User: How does a nanobody hold on to a surface of short strands and loops where arginines, aspartates, small polar residues and cysteines lie side by side? The target is a low-complexity protein from Alphaproteobacteria, possibly just one domain of it.

Target sequence: MKLKPGCIIEHTDLSSFDFAEIDLAGATLTKCVLRDVQLTGTCLQDARLTQVRLIRCRFANVDMRDAIFEDCSFIDDAGHVGAQFAFSRLDQSRFRRCDLSFAKIDRSTLFGVEFDACNMRGAEFHKADFSRTFGRKLVKTAASVRGCNLEFADLNGIRMPDCDLSNSTFREAVLFDSDLEGADLRGSDLVLALTAGAKFARADLRGADVADLNLRELATLEGMIVSAGQQPHLLAAMGLEVYPD

Starting nanobody: QVQLVESGGGLVQPGGSLRLSCAASGFSFKFDVMNWVRQPPGKGLEWVSDIYPFDGYTTYADSVEGRFTIIRDNDKKMVYLQMTSLKTEDTAVYYCARGFAWWAAIFGGSSFDYEGQGTQVTVSS

Here is the predicted structure of the unmutated complex.
Amino acid sequence: MKLKPGCIIEHTDLSSFDFAEIDLAGATLTKCVLRDVQLTGTCLQDARLTQVRLIRCRFANVDMRDAIFEDCSFIDDAGHVGAQFAFSRLDQSRFRRCDLSFAKIDRSTLFGVEFDACNMRGAEFHKADFSRTFGRKLVKTAASVRGCNLEFADLNGIRMPDCDLSNSTFREAVLFDSDLEGADLRGSDLVLALTAGAKFARADLRGADVADLNLRELATLEGMIVSAGQQPHLLAAMGLEVYPD
Amino acid sequence: QVQLVESGGGLVQPGGSLRLSCAASGFSFKFDVMNWVRQPPGKGLEWVSDIYPFDGYTTYADSVEGRFTIIRDNDKKMVYLQMTSLKTEDTAVYYCARGFAWWAAIFGGSSFDYEGQGTQVTVSS
């Protein structure tokens, strides 16, 4: 068995293989296990991993652009140590039904990344970059976090304006000084989220649970979209008493 | 505080049917993957089935596929396991659990996040 571009590997424990600096572009891994693997400088561009366990794996300087992960798990057996990504390219990658709890994503690029139905409890994003510059001055952000669990996640200072953050729970997540202007937060849960200094101008919160969202702590809120049924909660969170008539 | 309360177990003949219930509280139920796991007499825990939030995607252990159906009701914070064509090897204490655990069916693991006392299912002539 050889680890090479376009290889197809099934039902294999790959934990003893050296992944450093190898080219696995377009590889397909199915029902494989990687335990305690260092993927330093590895190319996984366009790779597809399905039902793979990646236990205590580190992704340093990895090219994962356009990679697809479906039904994968990155958490260790005890549920304490998640995946570590550093200086890696995750642009346009897709994670569907993955366990990314306690993942640490550090100084990595994520323009156009998609997370769908993922467990991201306690995940940490440090200097994660969801932007791309087009031409001289056009900067766009793009990312999708749909149907995900981000309970207790550390999203301090995250910059995700105009991104899709719908149908996800941010319960007890840290969102201090975050930029969520224009973000789609419909159907999401913000109960007990820490939002001091967060920017919410033009964000769409229809259908979201906003019971603890304190508008006085937000850095911006102009044009934020809410539904009529949310008004009593927003007013109560600011200290107003709301009566039926 | 997380609570998972299982019910609906009992004594049933081979080929029979039974529906288990799990009442959940103390967490963001509609955003979590929910599972059924079981412990046969004298054995460790086995993963049985899961159901994902939102789109209702489900998976099943090979031993129960086609016979068991997992269902969730987010409004009532309930998970059900509809069991049909029961066999004596289905005898176990059944627990519901939250979180991702599908890998146990593929790679052989038994670490599950359950909280309740479980409900006994006995399949016997």
């Amino acid at each position: 068995m050889k680890l090479k571009p376009g290889c197809i590997i099934e039902h294999t424990d790959l934990s003893s293989f050296d992944f450093a600096e190898i080219d696995l572009a377009g590889a397909t891994l199915t029902k494989c296990v990687l335990r305690d693997v260092q993927l330093t400088g590895t190319c996984l561009q366009d790779a597809r991993l399905t039902q793979v366990r990646l236990i205590r794996c580190r992704f340093a300087n990895v090219d994962m652009r356009d990679a697809i992960f479906e039904d994968c798990s990155f958490i260790d057996d005890a549920g304490h140590v998640g995946a570590q990504f550093a200086f890696s390219r995750l642009d346009q990658s897709r994670f569907r039904r993955c366990d990314l709890s306690f993942a640490k994503i550090d100084r990595s690029t994520l323009f156009g990344v998609e997370f769908d139905a993922c467990n991201m409890r306690g995940a940490e994003f440090h200097k994660a970059d969801f932007s791309r510059t087009f031409g001289r001055k056009l900067v766009k952000t793009a990312a999708s976090v749909r149907g995900c669990n981000l309970e207790f996640a550390d999203l301090n200072g995250i910059r995700m304006p105009d991104c899709d953050l719908s149908n996800s729970t941010f319960r007890e997540a840290v969102l201090f000084d975050s930029d969520l202007e224009g973000a789609d937060l419909r159907g999401s849960d913000l109960v007990l989220a820490l939002t001091a200094g967060a920017k919410f101008a033009r964000a769409d919160l229809r259908g979201a649970d906003v019971a603890d969202l304190n508008l006085r702590e937000l850095a911006t809120l102009e044009g934020m979209i809410v539904s009529a049924g949310q008004q009593p909660h927003l007013l109560a969170a600011m200290g107003l008493e709301v009566y039926p008539d | 505080q997380v609570q998972l309360v299982e019910s609906g177990g009992g004594l049933v003949q081979p080929g029979g049917s039974l529906r288990l219930s799990c009442a959940a509280s103390g967490f963001s139920f509609k955003f979590d993957v929910m599972n059924w796991v079981r412990q046969p007499p004298g054995k460790g825990l086995e993963w049985v089935s899961d159901i994902y939030p939102f789109d209702g995607y489900t998976t099943y252990a090979d031993s129960v596929e086609g016979r068991f159906t997992i269902i969730r009701d987010n409004d009532k914070k309930m998970v059900y396991l509809q069991m049909t064509s029961l066999k004596t090897e289905d005898t176990a204490v059944y627990y519901c659990a939250r979180g991702f655990a599908w890998w146990a069916a593929i790679f052989g693991g038994s670490s599950f996040d359950y909280e309740g006392q479980g409900t006994q299912v006995t399949v016997s002539s």

Advisor: It has to cover that surface without burying charges that have no partner. The starting design mostly uses aromatic rings: its Phe31 and Phe54 lie near the target's Asn167, its Tyr52, Tyr57 and Phe100 meet the target's Arg97, and its Trp102, Trp103 and Phe107 lie around the target's Gln51 and Arg53. Numbering runs sequentially along each chain, not by an antibody scheme. All structures and outcomes here come from computation, not from experiment.

User: What happens on changing the binder's isoleucine 106 to asparagine?

Advisor: The mutant is predicted to bind worse than the starting design, which remains the reference. Ile106 rests against the target's Gln51, and with asparagine there the nanobody has no reliable placement. Asparagine is similar in size but polar, so the loss of a nonpolar contact is a plausible cause.

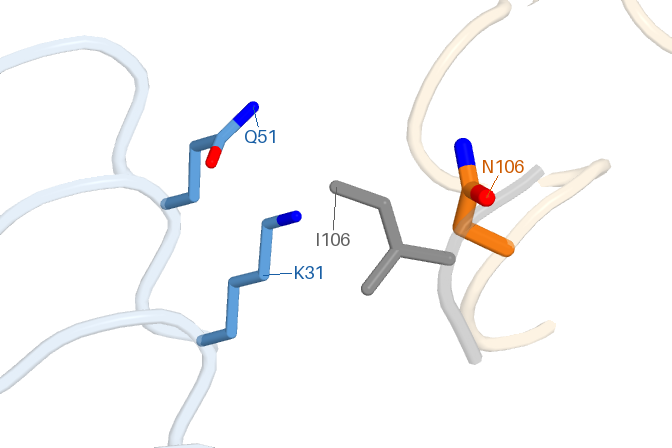
Isoleucine 106 to asparagine, with the old side chain in gray, the new one in orange and the target's Lys31 and Gln51 in blue. Only one of the repeated predictions is pictured each time, with dashes for its possible hydrogen bonds; the description keeps to bonds found in a majority of the models.

User: And tyrosine 57 to glutamate?

Advisor: The predicted effect is negative. The binder's Tyr57 lies against the target's Arg97, and the mutant's binding position is uncertain. An acid might seem a good partner for arginine, but the target's Asp71 is also nearby and may repel it.

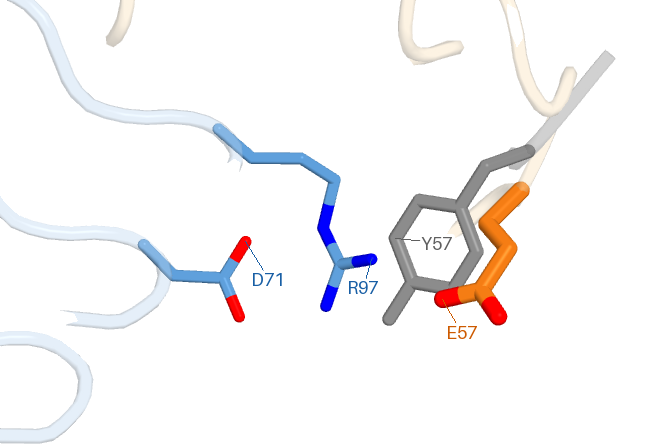
Tyrosine 57 to glutamate, beside the target's Asp71 and Arg97.

User: What about phenylalanine 31 to histidine, tyrosine 52 to phenylalanine, tyrosine 57 to arginine and tryptophan 102 to serine together?

Advisor: This mutant comes out behind in the prediction, with no dependable picture of its contacts. In the reference, Phe31 covers the target's Asn167, Ser168, Thr169 and Asp189, both tyrosines touch its Arg97, and Trp102 spans its Gln51, Asp71 and Cys72. Serine cannot replace a tryptophan's broad surface, but no single change can be blamed.

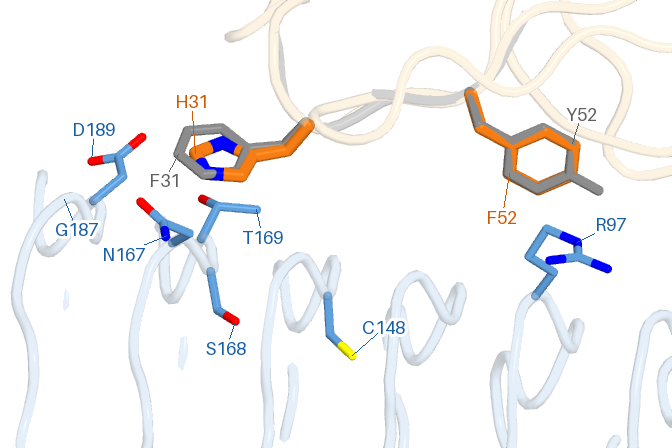
Phenylalanine 31 to histidine and tyrosine 52 to phenylalanine, overlaid on the reference pose near the target's Arg97, Ser168 and Asp189.

User: How does phenylalanine 100 to methionine fare?

Advisor: It is predicted to bind better and becomes the reference. Met100 touches the same target residues as the ring it replaces: Arg97, Cys98, Asp99, Cys118 and Asn119. The binder's Trp103 also gains a contact with the target's Ser73. A flexible, unbranched side chain may follow these loops more closely than a rigid ring can.

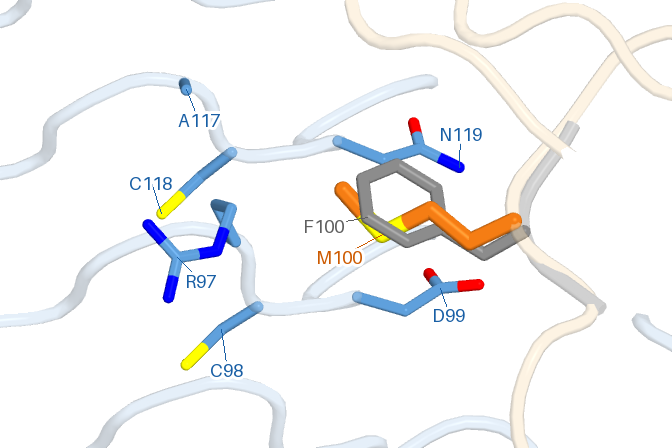
Phenylalanine 100 to methionine, among the target's Arg97, Cys98, Asp99, Cys118 and Asn119.

User: Suppose we change phenylalanine 31 to leucine, tyrosine 52 to lysine, aspartate 55 to serine and tyrosine 57 to phenylalanine?

Advisor: That mutant is far less likely to bind, by the model, and finds no clear position on the target. It gives up the ring lying over the target's Ser168 and Thr169, and puts a lysine where its Arg97 could repel it. The binder's Asp55 only grazes the target's Arg96 and Arg97, but removing it might add to the charge mismatch. These effects cannot be separated here.

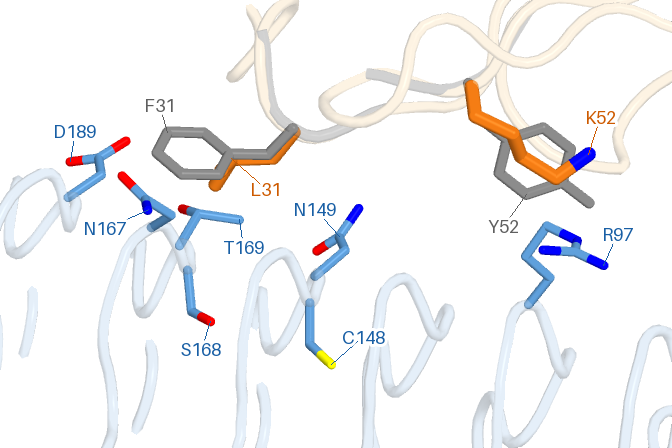
Phenylalanine 31 to leucine and tyrosine 52 to lysine, overlaid on the reference pose near the target's Arg97, Asn167 and Thr169.

User: What of phenylalanine 31 to asparagine with tryptophan 103 to tyrosine?

Advisor: The pair is predicted to be strongly deleterious. In the reference, Phe31 bridges the target's loops around Ser168 and Asp189, while Trp103 reaches its Arg53, Ser73 and Asp99. Both replacements are smaller and more polar, so they probably cover less surface, though the mutant complex is too uncertain to show it.

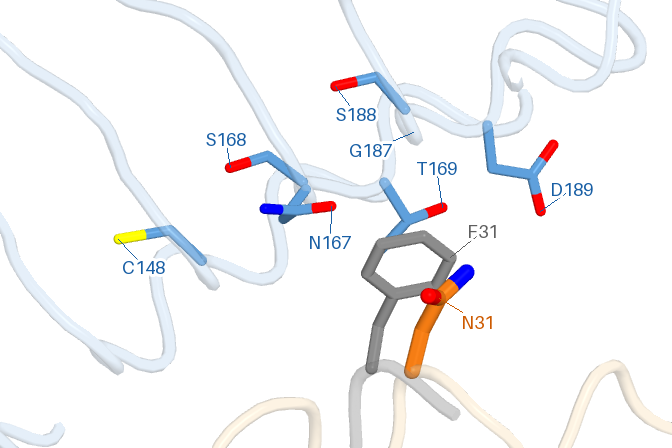
Phenylalanine 31 to asparagine, by the target's Asn167, Ser168, Thr169, Ser188 and Asp189.

User: And phenylalanine 31 to histidine with phenylalanine 54 to tyrosine?

Advisor: It falls far behind in the prediction, and no trustworthy arrangement emerges. The binder's Phe54 sits on the target's Gly147 and Asn167, adjoining the patch under Phe31. Both changes keep a ring but add polar atoms, which are costly to bury without partners. Aromatic shape alone seems insufficient at one or both positions.

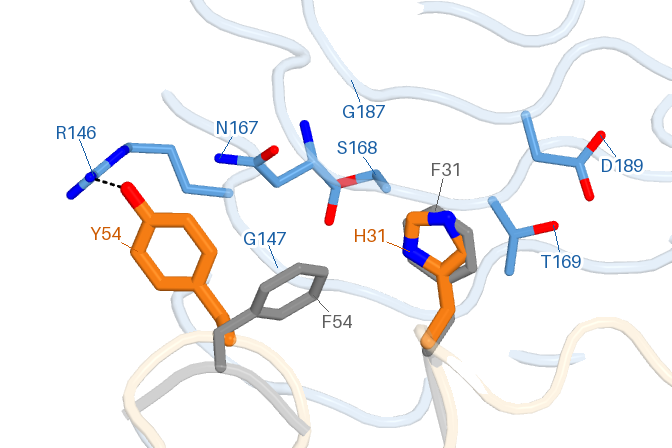
Phenylalanine 31 to histidine and phenylalanine 54 to tyrosine, near the target's Gly147, Asn167 and Ser168.

User: What does tyrosine 57 to arginine do alone?

Advisor: It is predicted to be about neutral, so the reference keeps tyrosine. Arg57 still lies against the target's Arg97 and adds a salt bridge to its Asp71. The two arginines bring like charges close together, which may cancel the benefit.

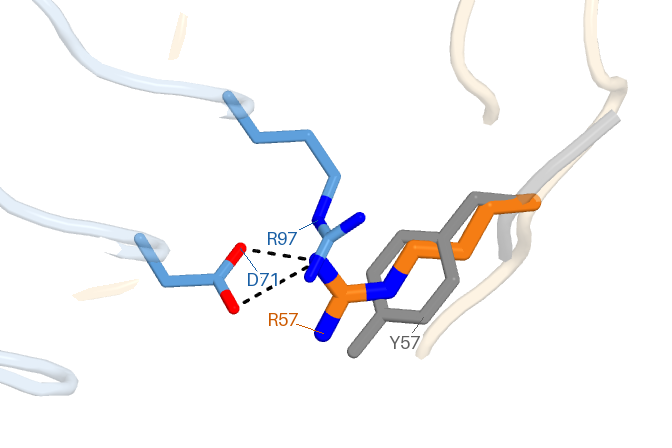
Tyrosine 57 to arginine, with the target's Asp71 and Arg97.

User: How about aspartate 32 to glutamate, phenylalanine 54 to glycine, methionine 100 to phenylalanine and glycine 109 to glutamate?

Advisor: The mutant is predicted to bind far worse, and its contacts cannot be assigned. In the reference, Asp32 brushes the target's Asn149, Phe54 meets its Gly147 and Asn167, and Gly109 has no lasting contact. Restoring Phe100 undoes a favorable change and probably contributes, but the share of the others is unknown.

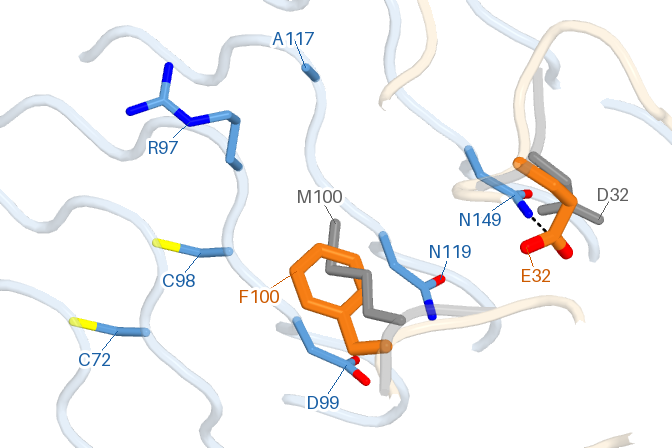
Methionine 100 to phenylalanine and aspartate 32 to glutamate, near the target's Arg97, Asp99, Asn119 and Asn149.

User: And phenylalanine 54 to valine, tyrosine 57 to histidine, arginine 98 to glycine and phenylalanine 107 to glutamate?

Advisor: The predicted effect is strongly negative, leaving no well-defined complex. The binder's Phe107 normally covers the target's Lys31, Cys32, Val33 and Arg53. Despite the two positive charges, that patch may suit a ring lying on its nonpolar atoms better than a carboxylate. The changes at 54, 57 and 98 could also be responsible.

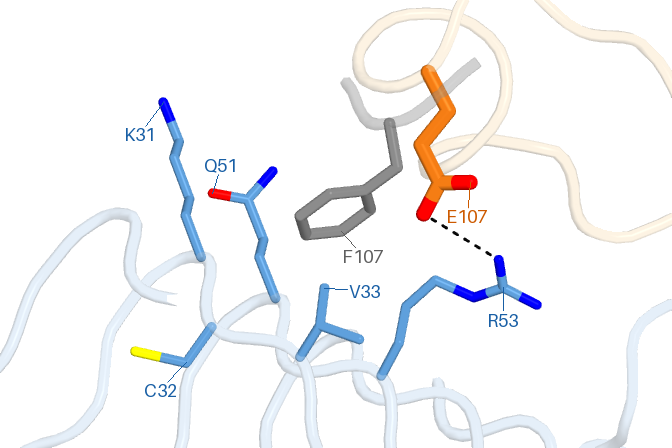
Phenylalanine 107 to glutamate, against the target's Lys31, Cys32, Val33 and Arg53.

User: What comes of tyrosine 52 to phenylalanine, tyrosine 57 to arginine, alanine 101 to leucine and alanine 104 to isoleucine?

Advisor: This mutant comes out ahead in the prediction, and all four changes enter the reference. Phe52 keeps the contact with the target's Arg97, and Arg57 again lies near that positive charge while pairing with the target's Asp71. Positions 101 and 104 make no consistent target contact before or after, though larger side chains might steady their own loop. Meanwhile the binder's Phe31 loses the target's Asn167, and its Trp103 loses Ser73. Arg57 alone is about neutral, so the gain appears to need at least one of its companions.

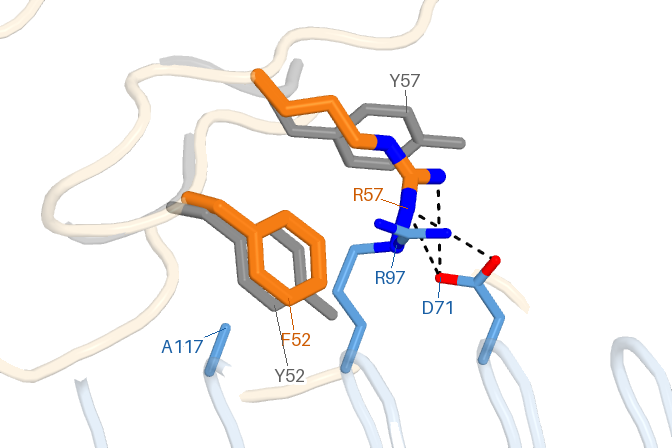
Tyrosine 57 to arginine and tyrosine 52 to phenylalanine, around the target's Asp71, Arg97 and Ala117.

User: What about phenylalanine 54 to glycine with serine 111 to proline?

Advisor: The pair is predicted to be beneficial, and both are carried into the reference. Gly54 gives up the ring's contacts with the target's Gly147 and Asn167, and neither serine nor proline at 111 steadily touches the target. The contacts do not explain the gain. Glycine and proline both alter backbone preferences, so loop shape is one possibility.

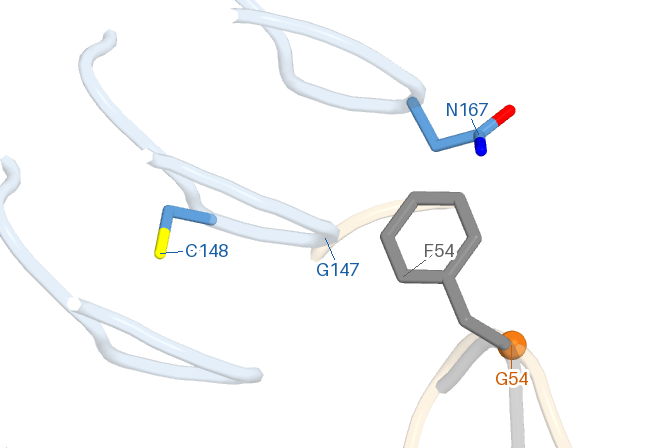
Phenylalanine 54 to glycine, beside the target's Gly147, Cys148 and Asn167.

User: And the binder's arginine 98 to glutamate?

Advisor: By the model, it is less likely to bind. Arg98 sits near the target's Arg121, so reversing the charge looks attractive, but Glu98 finds no stable partner on the target. The binder's Phe27 gains the target's Arg171, and its Phe31 trades the target's Asp189 for Gly147 and Cys148. Its Asp32 loses a hydrogen bond to the target's Asn149, and its Met100 loses the target's Arg97. This rearrangement may cost more than removing the repulsion saves.

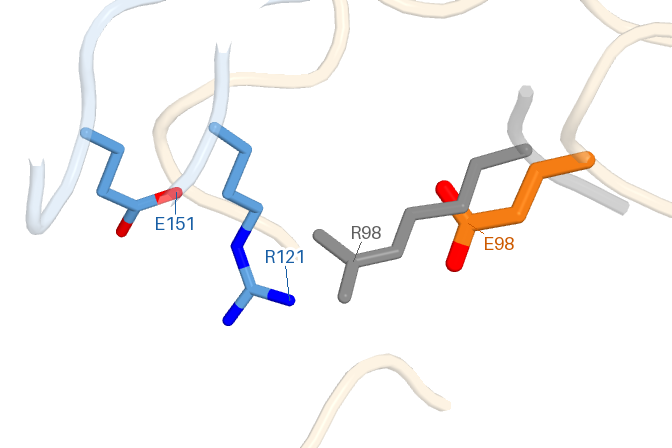
Arginine 98 to glutamate, near the target's Arg121 and Glu151.

User: How do methionine 34 to leucine, methionine 100 to tyrosine, leucine 101 to alanine and serine 110 to alanine fare?

Advisor: Together they are predicted to be highly deleterious, with no credible binding position. Of the four original residues, only Met100 consistently touches the target, around its Cys98 and Cys118. A poor fit for tyrosine would agree with methionine's advantage over phenylalanine, although the other changes could act through the binder's own structure.

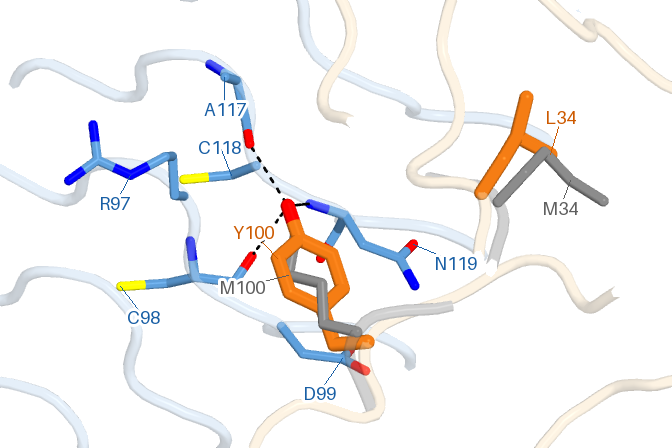
Methionine 100 to tyrosine and methionine 34 to leucine, with the target's Arg97, Cys98, Asp99 and Cys118.

User: And methionine 100 to leucine?

Advisor: It is predicted to bind worse. Leu100 keeps the target's Cys98 and Asp99 and picks up Asp71, but no longer reaches Arg97, Cys118 or Asn119. The binder's Trp102 gains a hydrogen bond to the backbone of the target's Asp71 and loses its contact with Cys72. Leucine is hydrophobic too, so its shorter, branched shape is the likely problem.

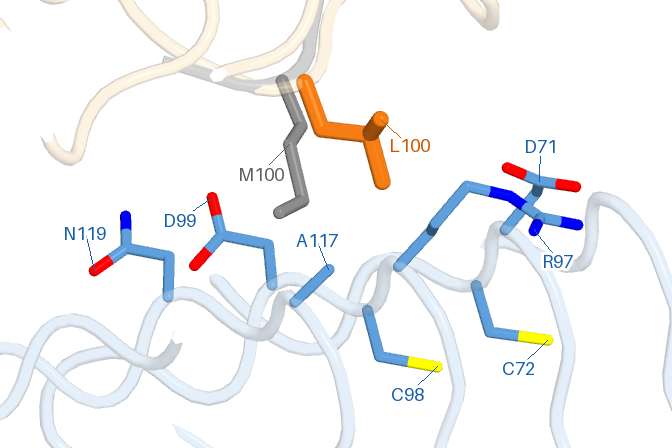
Methionine 100 to leucine, among the target's Asp71, Arg97, Cys98, Asp99 and Asn119.

User: Which design is best overall?

Advisor: The current reference, which differs from the start by Phe52, Gly54, Arg57, Met100, Leu101, Ile104 and Pro111. It is predicted to bind far better than the starting design, and its interface is modelled with confidence.

Final sequence: QVQLVESGGGLVQPGGSLRLSCAASGFSFKFDVMNWVRQPPGKGLEWVSDIFPGDGRTTYADSVEGRFTIIRDNDKKMVYLQMTSLKTEDTAVYYCARGMLWWIAIFGGSPFDYEGQGTQVTVSS

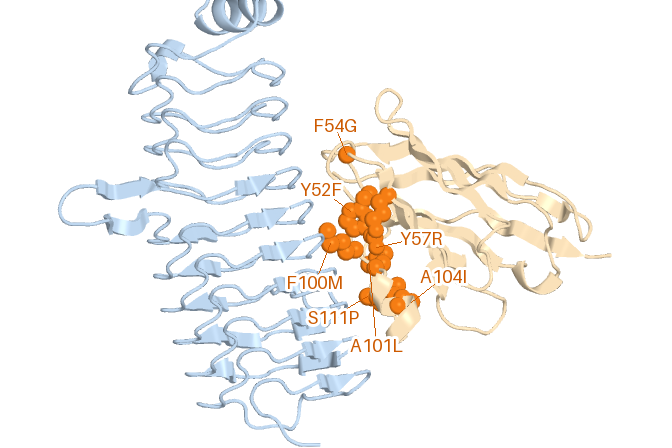
The final complex, with the target in pale blue, the binder in pale orange and the side chains that differ from the start as orange spheres.

User: So what does this target want from a binder?

Advisor: The predictions favor nonpolar side chains spread across its mixed surface. The clearest preference is at binder position 100, where flexible methionine spans the target's Cys98 and Cys118 loops and does better than phenylalanine or leucine. Position 106, by the target's Gln51, favors isoleucine over asparagine. The binder's Phe31, Trp102, Trp103 and Phe107 supply broad aromatic contacts that seem worth keeping, though that evidence comes only from combined changes.

Beside the target's Arg97, the predictions favor a ring at binder position 52 and tyrosine or arginine at 57, the latter pairing with the target's Asp71. The best design also keeps Asp32 hydrogen-bonded to the target's Asn149, and needs no ring at 54, at least alongside Pro111. They disfavor making the main nonpolar contacts smaller and more polar, and adding an acid simply because a target arginine is near: glutamate comes out behind at both 57 and 98.